Q: The target is Mini-ribonuclease 3 from Eubacteriales: MALTVLSEHEAGAYSPNVLAFYGDCVYELLVRREVVLRGNTNAGRLHDLAVEQVRASYQSKAVDVIEPMLTERETDILRRGRNAGGISVPKSAKPSEYRRATALETLFGYLSLSGQEERIEMLFSAICEALPV

The starting binder is a nanobody: QLQLVESGGGLVQPGGSLRLSCAASGFTFSSYIMAWVRQPHGKGLEYIATILTDGSKKYYSDSVKGRFTISRDNAKNTLYLQMNSLKPEDTAMYYCARLPGKDGPPTTYKGQGTQVTVSS

Backbone model:
């Protein structure tokens, strides 16, 4: 099934919170695929591995890993996600980490909506390699 | 002390080739993702290539894909960039970069750079 692909301009026109809403799913799909393909373990262990990689503290470090690899456009998207208003930070999360995690999801949402699957693979692979769990 | 020392730059004609090297010391080289970035005069940094810790996967920006090859020799603590089919727009200062890792500082460390000039 082929999904509709937006131009970079069209995808970038969505608000950061909308991009992060979708990007949350995109990023979690990548994490879940990675832990499944990694190895032979029960579903409880897979869940624990996935949770570690989607928490705000991990995603905040992931931003540090990929930031030197980003284009000017992608850096702008990330910054917009980090600076978006109307974000409710959970009490269990540090505000700065949560905002950076949201920025990461904004970027992945943007890349996915604009059909940049090779770029997603490159960035996600770098994150997993730099921050093994 | 942590050091990244780039070498191999120079003046070359369009269509030519150069091989850059980056000697690493003061950290466990094999534990870090490494990259090459470049800075054309008067412009910002441009990402060009990344190589994973064991060299198993390599990634390139669209501007250099098919022309440049990144490689590493973990036994020699050395990162390489083979540059073929060079164009005037490849003229820049080239930097070896160490990306953040799990056990290191959260910042990218960049060397002093080596100049590559492509001119007829």
């Amino acid at each position: 099934m082929a999904l509709t692909v937006l131009s970079e301009h069209e995808a970038g026109a969505y608000s950061p919170n909308v991009l992060a809403f979708y990007g949350d799913c995109v990023y979690e799909l990548l994490v879940r695929r990675e832990v499944v393909l990694r190895g032979n373990t029960n579903a409880g262990r897979l869940h624990d591995l996935a949770v570690e990689q989607v928490r705000a503290s991990y995603q905040s470090k992931a931003v540090d890993v990929i930031e030197p690899m980003l284009t000017e456009r992608e850096t702008d998207i990330l910054r917009r996600g980090r600076n978006a208003g109307g974000i409710s930070v959970p009490k269990s999360a540090k505000p700065s980490e949560y905002r950076r995690a949201t920025a990461l999801e904004t970027l992945f949402g943007y890349l996915s909506l604009s059909g940049q699957e090779e770029r997603i693979e490159m960035l996600f692979s770098a994150i997993c390699e730099a921050l093994p769990v | 002390q942590l050091q990244l020392v780039e070498s191999g730059g120079g003046l070359v004609q369009p269509g030519g080739s150069l091989r850059l090297s980056c000697a690493a010391s003061g950290f466990t080289f094999s534990s870090y993702i490494m990259a090459w970035v470049r800075q054309p005069h008067g412009k910002g940094l441009e990402y060009i290539a990344t190589i994973l810790t064991d060299g198993s996967k390599k990634y390139y920006s669209d501007s250099v894909k098919g022309r440049f090859t990144i490689s590493r020799d973990n036994a020699k603590n050395t990162l390489y960039l083979q540059m073929n089919s060079l164009k005037p727009e490849d003229t820049a200062m080239y930097y070896c970069a160490r990306l953040p890792g799990k056990d290191g500082p959260p910042t990218t460390y960049k060397g002093q750079g080596t100049q590559v000039t492509v001119s007829s």

Where do they meet?

A: On a mostly helical surface, where the target's Val65, Pro68, Met69, Met122, Ala126 and Ala130 offer nonpolar contacts alongside polar Asp64, Ser125 and Glu129, and a loop carries Leu131 and Pro132. Numbering runs sequentially along each chain, without an antibody scheme. Nothing here is measured; all structures and outcomes are computed predictions.

Q: What does p.Thr53Leu do to the binder's affinity?

A: It raises predicted affinity and becomes the running best. Thr53 hydrogen-bonds to the target's Glu129 and rests against it. Leucine has no hydroxyl, but it keeps the packing and makes a backbone hydrogen bond there. The binder's Leu52 also gains the target's Ser125 and Ala126, which may outweigh its Leu99 losing target Met69.

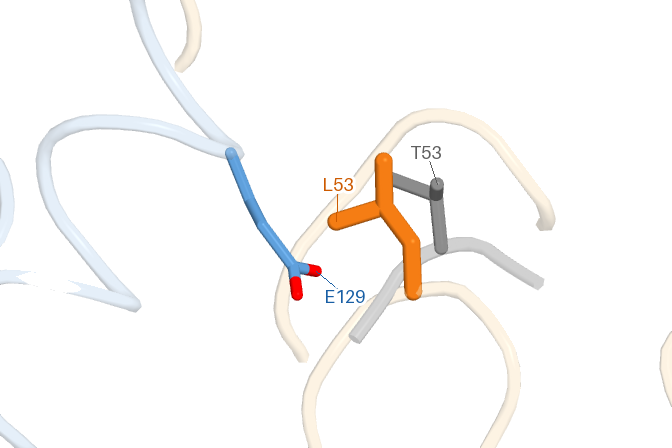
The p.Thr53Leu mutation, with the old side chain in gray, the new one in orange and target Glu129 in blue. In every panel, a dashed line is a polar contact in that particular model; the text follows the consensus of the predictions, so the two can differ.

Q: Does the p.Pro100Leu variant enhance binding?

A: No, predicted binding falls sharply. Pro100 sits against the target's Asp64 and Val65, whereas the leucine variant cannot be placed reliably on the target. Proline's compact, rigid ring may hold this binder loop in shape.

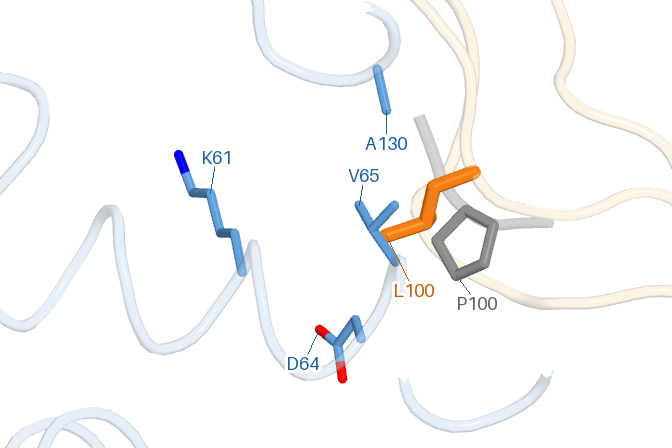
The p.Pro100Leu mutation with target Lys61, Asp64, Val65 and Ala130.

Q: Were the binder to carry p.Lys102Pro, how would it fare?

A: Likely worse than the running best. Lys102 pairs backbone to backbone with the target's Ala130, lies against Leu131 and Pro132, and hydrogen-bonds to the Pro132 backbone. Proline only grazes Ala130, plausibly because it lacks both a backbone amide hydrogen and lysine's reach.

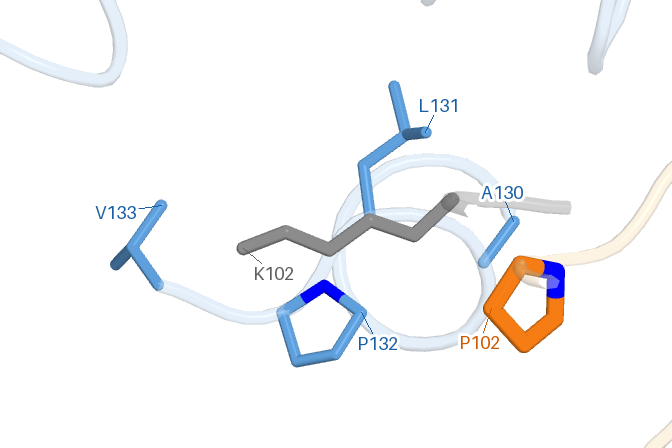
The p.Lys102Pro mutation with target Ala130, Leu131, Pro132 and Val133.

Q: Is p.Leu99Met worth making?

A: Probably not; binding is predicted to fall. Leu99 only brushes the target's Val65, Pro68 and Met69, while methionine settles against Pro68. The contacts do not explain the loss.

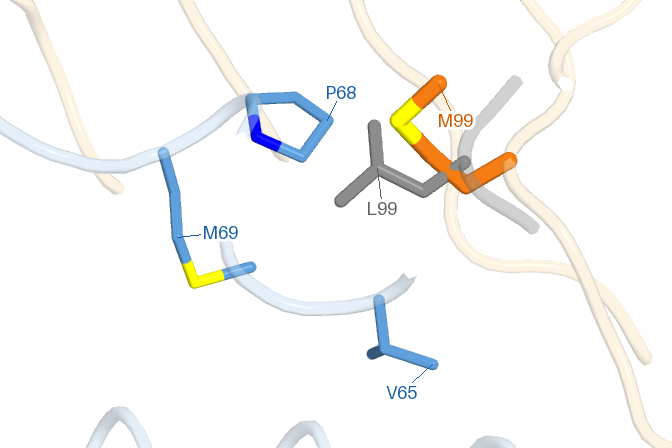
The p.Leu99Met mutation with target Val65, Pro68 and Met69.

Q: How does p.Tyr59Trp affect affinity?

A: Predicted affinity rises, and the mutation is kept. Tyr59 lies against the target's Met122; tryptophan instead reaches Met69 and Arg119, while the binder's Leu52 picks up Met122. Engaging the arginine while Met122 stays covered may account for the gain.

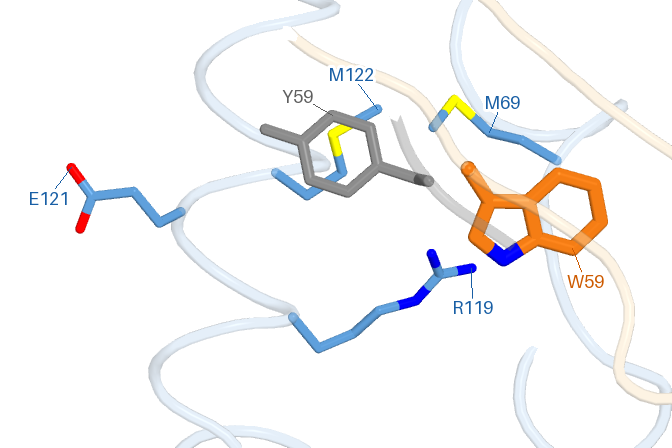
The p.Tyr59Trp mutation with target Met69, Arg119, Glu121 and Met122.

Q: Does p.Thr50Phe strengthen binding?

A: Yes, in the prediction, and it joins the running best. Thr50 meets only the target's Met69, whereas phenylalanine spans Met69 and Met122, and the binder's Leu99 regains Met69. A broad aromatic face probably covers this nonpolar patch better than a small polar side chain.

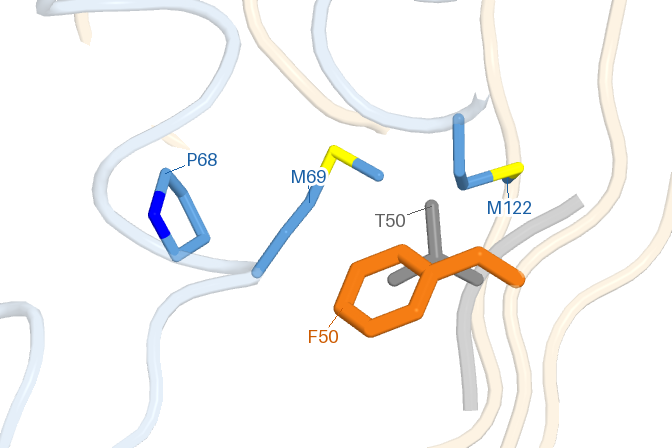
The p.Thr50Phe mutation with target Pro68, Met69 and Met122.

Q: How would p.Pro106Gly compare with the running best?

A: Likely on par, so proline stays. Pro106 rests on the target's Asp64, which glycine scarcely reaches. That contact seems to contribute little.

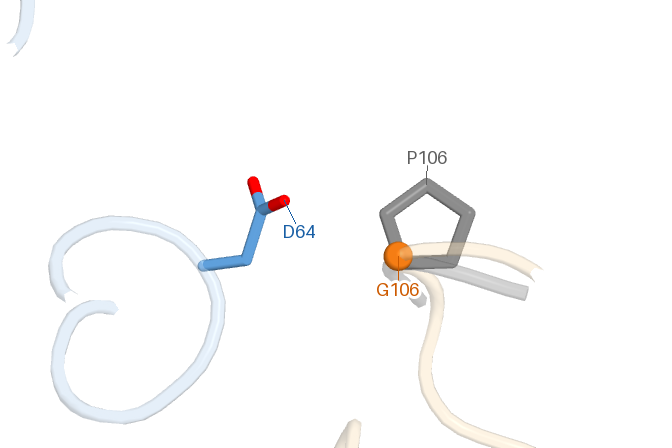
The p.Pro106Gly mutation with target Asp64.

Q: What about p.Pro106Lys? Is it worth it?

A: Probably not; weaker binding is expected. Like proline, lysine lies against the target's Asp64, but no salt bridge appears despite their opposite charges. The contacts leave the decline unexplained.

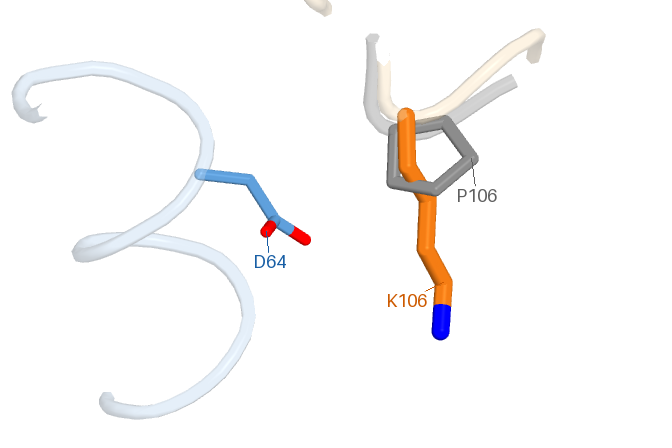
The p.Pro106Lys mutation with target Asp64.

Q: What does p.Phe50Met do to affinity?

A: It lowers predicted affinity greatly. Methionine keeps the target's Met69 but gives up Met122, and the binder's Pro100 loses target Asp64. Threonine also reaches only Met69, which suggests that the ring's breadth matters beyond being nonpolar.

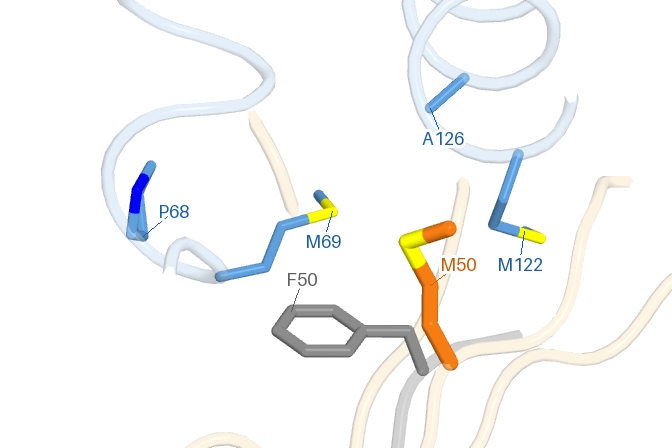
The p.Phe50Met mutation with target Pro68, Met69, Met122 and Ala126.

Q: Does the p.Leu53Lys variant improve binding?

A: No, modelled binding is much weaker. Lysine retains leucine's contacts with the target's Glu129 and adds a hydrogen bond to its backbone, while binder Lys57 gains a salt bridge to target Glu121. However, binder Leu52 and Pro100 lose target Ser125 and Asp64, respectively. The added polar contacts may not repay the lost packing.

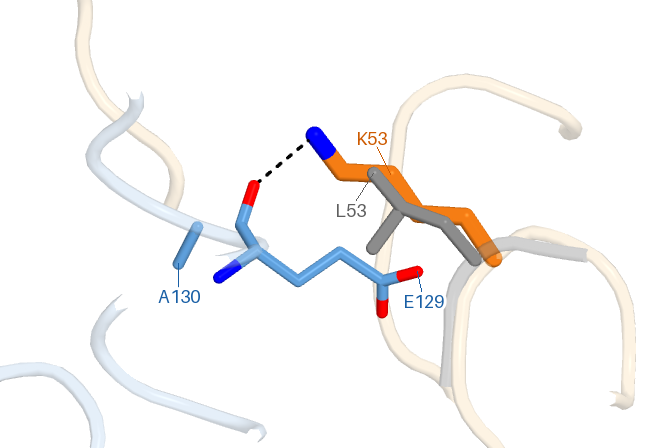
The p.Leu53Lys mutation with target Glu129 and Ala130.

Q: Were the binder to carry p.Pro100Phe, how would it do?

A: Likely far worse than the running best. Proline here touches the target's Asp64, and phenylalanine adds Val65 and Ala130. But the binder's Lys102 loses its hydrogen bonds to target Ala130 and Pro132 and its packing against Leu131. As with leucine, a bulkier replacement for proline may distort the loop.

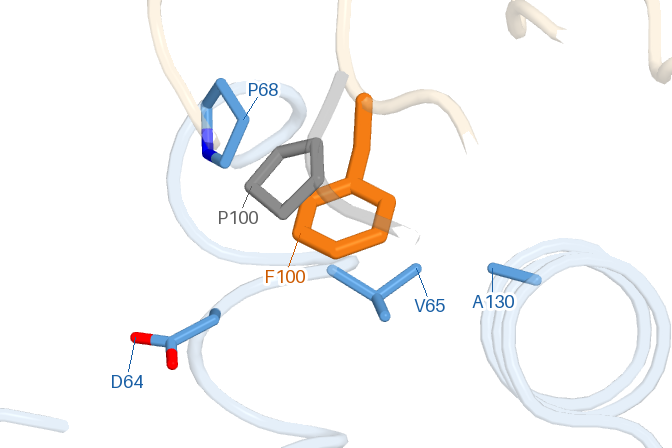
The p.Pro100Phe mutation with target Asp64, Val65, Pro68 and Ala130.

Q: Would p.Ile33Val be worthwhile?

A: Probably not; a drop in binding is predicted. Ile33 sits against the target's Ala126, while valine, one carbon smaller, only skims Ala126 and Ala130. Reaching so small a side chain as alanine probably takes the extra length.

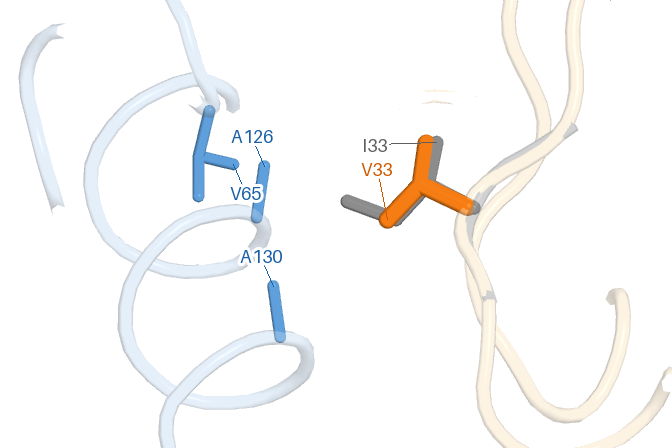
The p.Ile33Val mutation with target Val65, Ala126 and Ala130.

Q: What happens to affinity with p.Leu52Asp?

A: It is predicted to fall steeply. Leu52 nestles among the target's Met122, Ser125, Ala126 and Glu129, along one helix face. With aspartate, no dependable bound arrangement emerges. Burying a polar group there is probably costly, and Glu129 may also repel its charge.

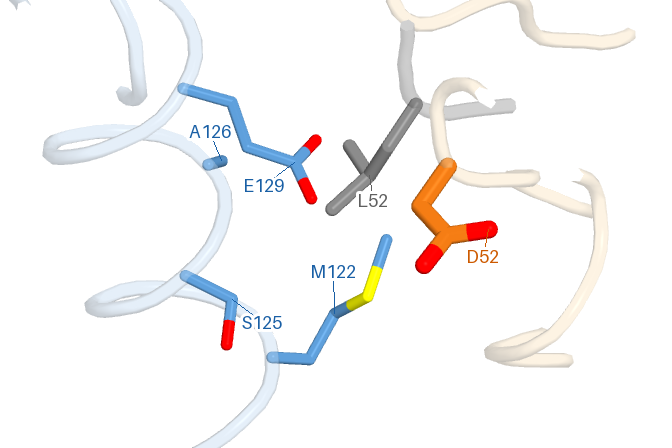
The p.Leu52Asp mutation with target Met122, Ser125, Ala126 and Glu129.

Q: Does p.Leu52Gln enhance binding?

A: No, computed binding is again far weaker, and leucine's fit along the helix gives way to an uncertain placement. Glutamine is neutral, so charge alone cannot explain both variants. The position appears to need a nonpolar side chain.

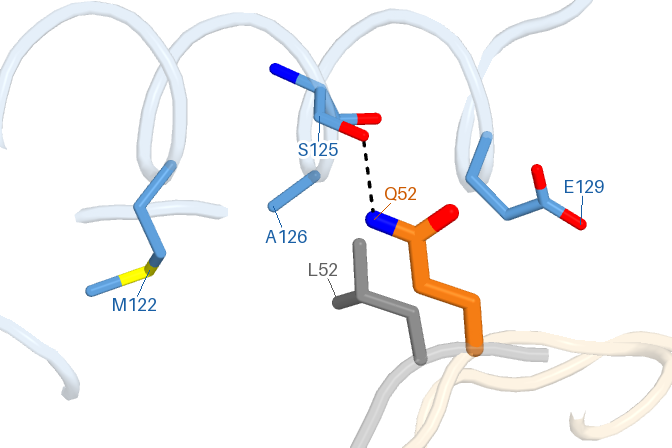
The p.Leu52Gln mutation with target Met122, Ser125, Ala126 and Glu129.

Q: How would the binder fare with p.Trp59Asp?

A: Likely better, and this variant becomes the running best. By now Trp59 rests only on the target's Met122. Aspartate keeps that contact and forms a salt bridge with target Arg119, while binder Lys57 settles against target Ser125. Pairing with the arginine's positive charge seems more useful here than aromatic bulk.

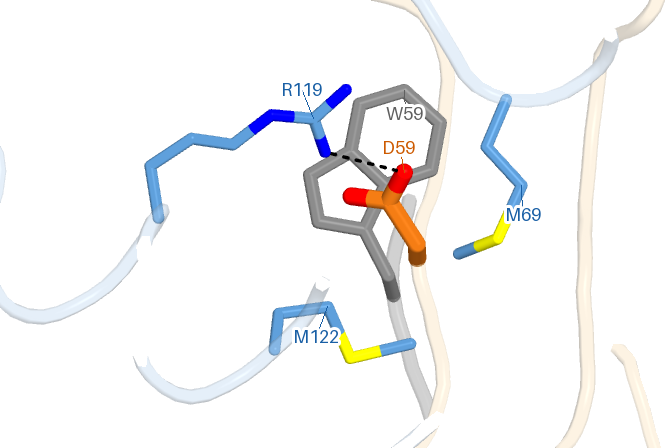
The p.Trp59Asp mutation with target Met69, Arg119 and Met122.

Q: Is there a case for p.Lys57Gln?

A: Probably not; a large loss of binding is predicted. Lys57 hydrogen-bonds to and leans on the target's Ser125, whereas glutamine makes only glancing contact with it and Met122. The binder's Tyr47 gains target Met69, its Phe50 trades target Pro68 for Met122, and its Leu52 loses Met122. Binder Asp54 also ends up near target Glu129, so repulsion may compound the lost hydrogen bond.

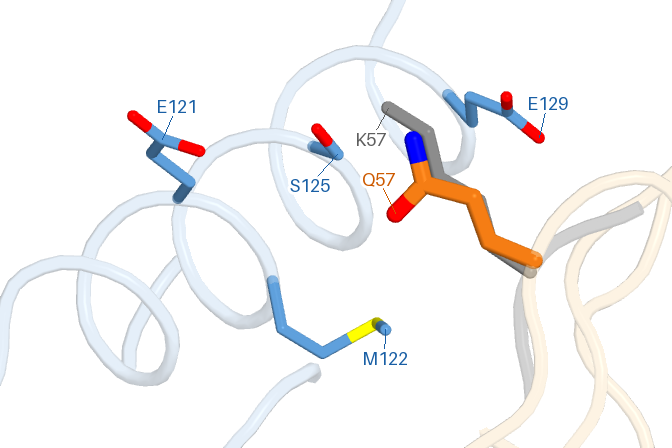
The p.Lys57Gln mutation with target Glu121, Met122, Ser125 and Glu129.

Q: What does p.Thr107Ser do to affinity?

A: Nothing meaningful; predicted affinity holds steady, and threonine stays. Neither side chain makes a consistent contact with the target, so losing a methyl group probably matters little.

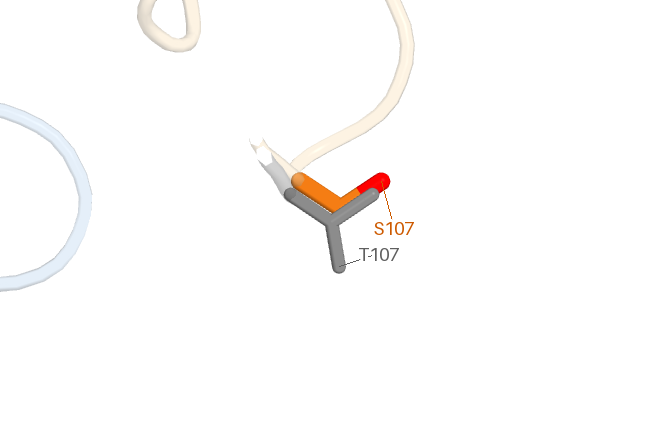
The p.Thr107Ser mutation, with no target residue near enough to draw.

Q: Which design comes out best overall?

A: The p.Thr50Phe/p.Thr53Leu/p.Tyr59Asp variant, which has a confidently modelled interface and is predicted to bind far better than the start.

Its sequence is: QLQLVESGGGLVQPGGSLRLSCAASGFTFSSYIMAWVRQPHGKGLEYIAFILLDGSKKDYSDSVKGRFTISRDNAKNTLYLQMNSLKPEDTAMYYCARLPGKDGPPTTYKGQGTQVTVSS

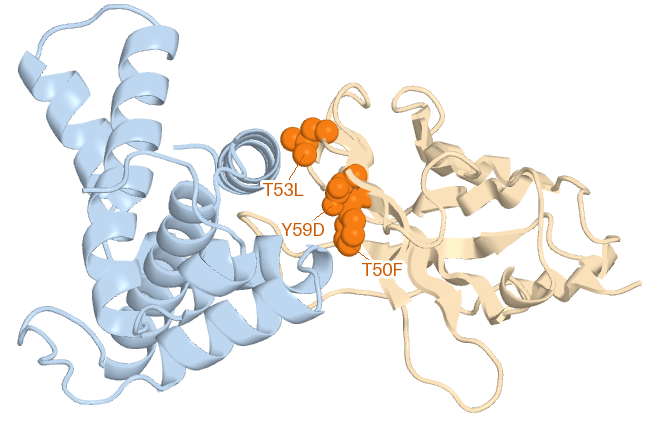
The final complex, with the target in pale blue, the binder in pale orange and side chains that differ from the start as orange spheres.

Q: What does this target want from a binder?

A: The predictions favor a nonpolar center: an aromatic Phe50 over the target's Pro68 and Met69, Leu52 along the target helix from Met122 to Glu129, Leu53 against target Glu129, and Ile33 long enough to reach target Ala126. Around it they favor specific polar contacts: acidic Asp59 with target Arg119, Lys57 with target Ser125, and Lys102 with the target backbone at Ala130 and Pro132. Pro100, beside target Asp64, appears to support that loop.

In the binder, they argue against polar residues at 52, lysine at 53 or 106, methionine at 50 or 99, a shorter side chain at 33, glutamine at 57, bulky replacements at 100 and proline at 102. A new contact is no assurance of stronger predicted binding, especially when existing ones are lost in exchange.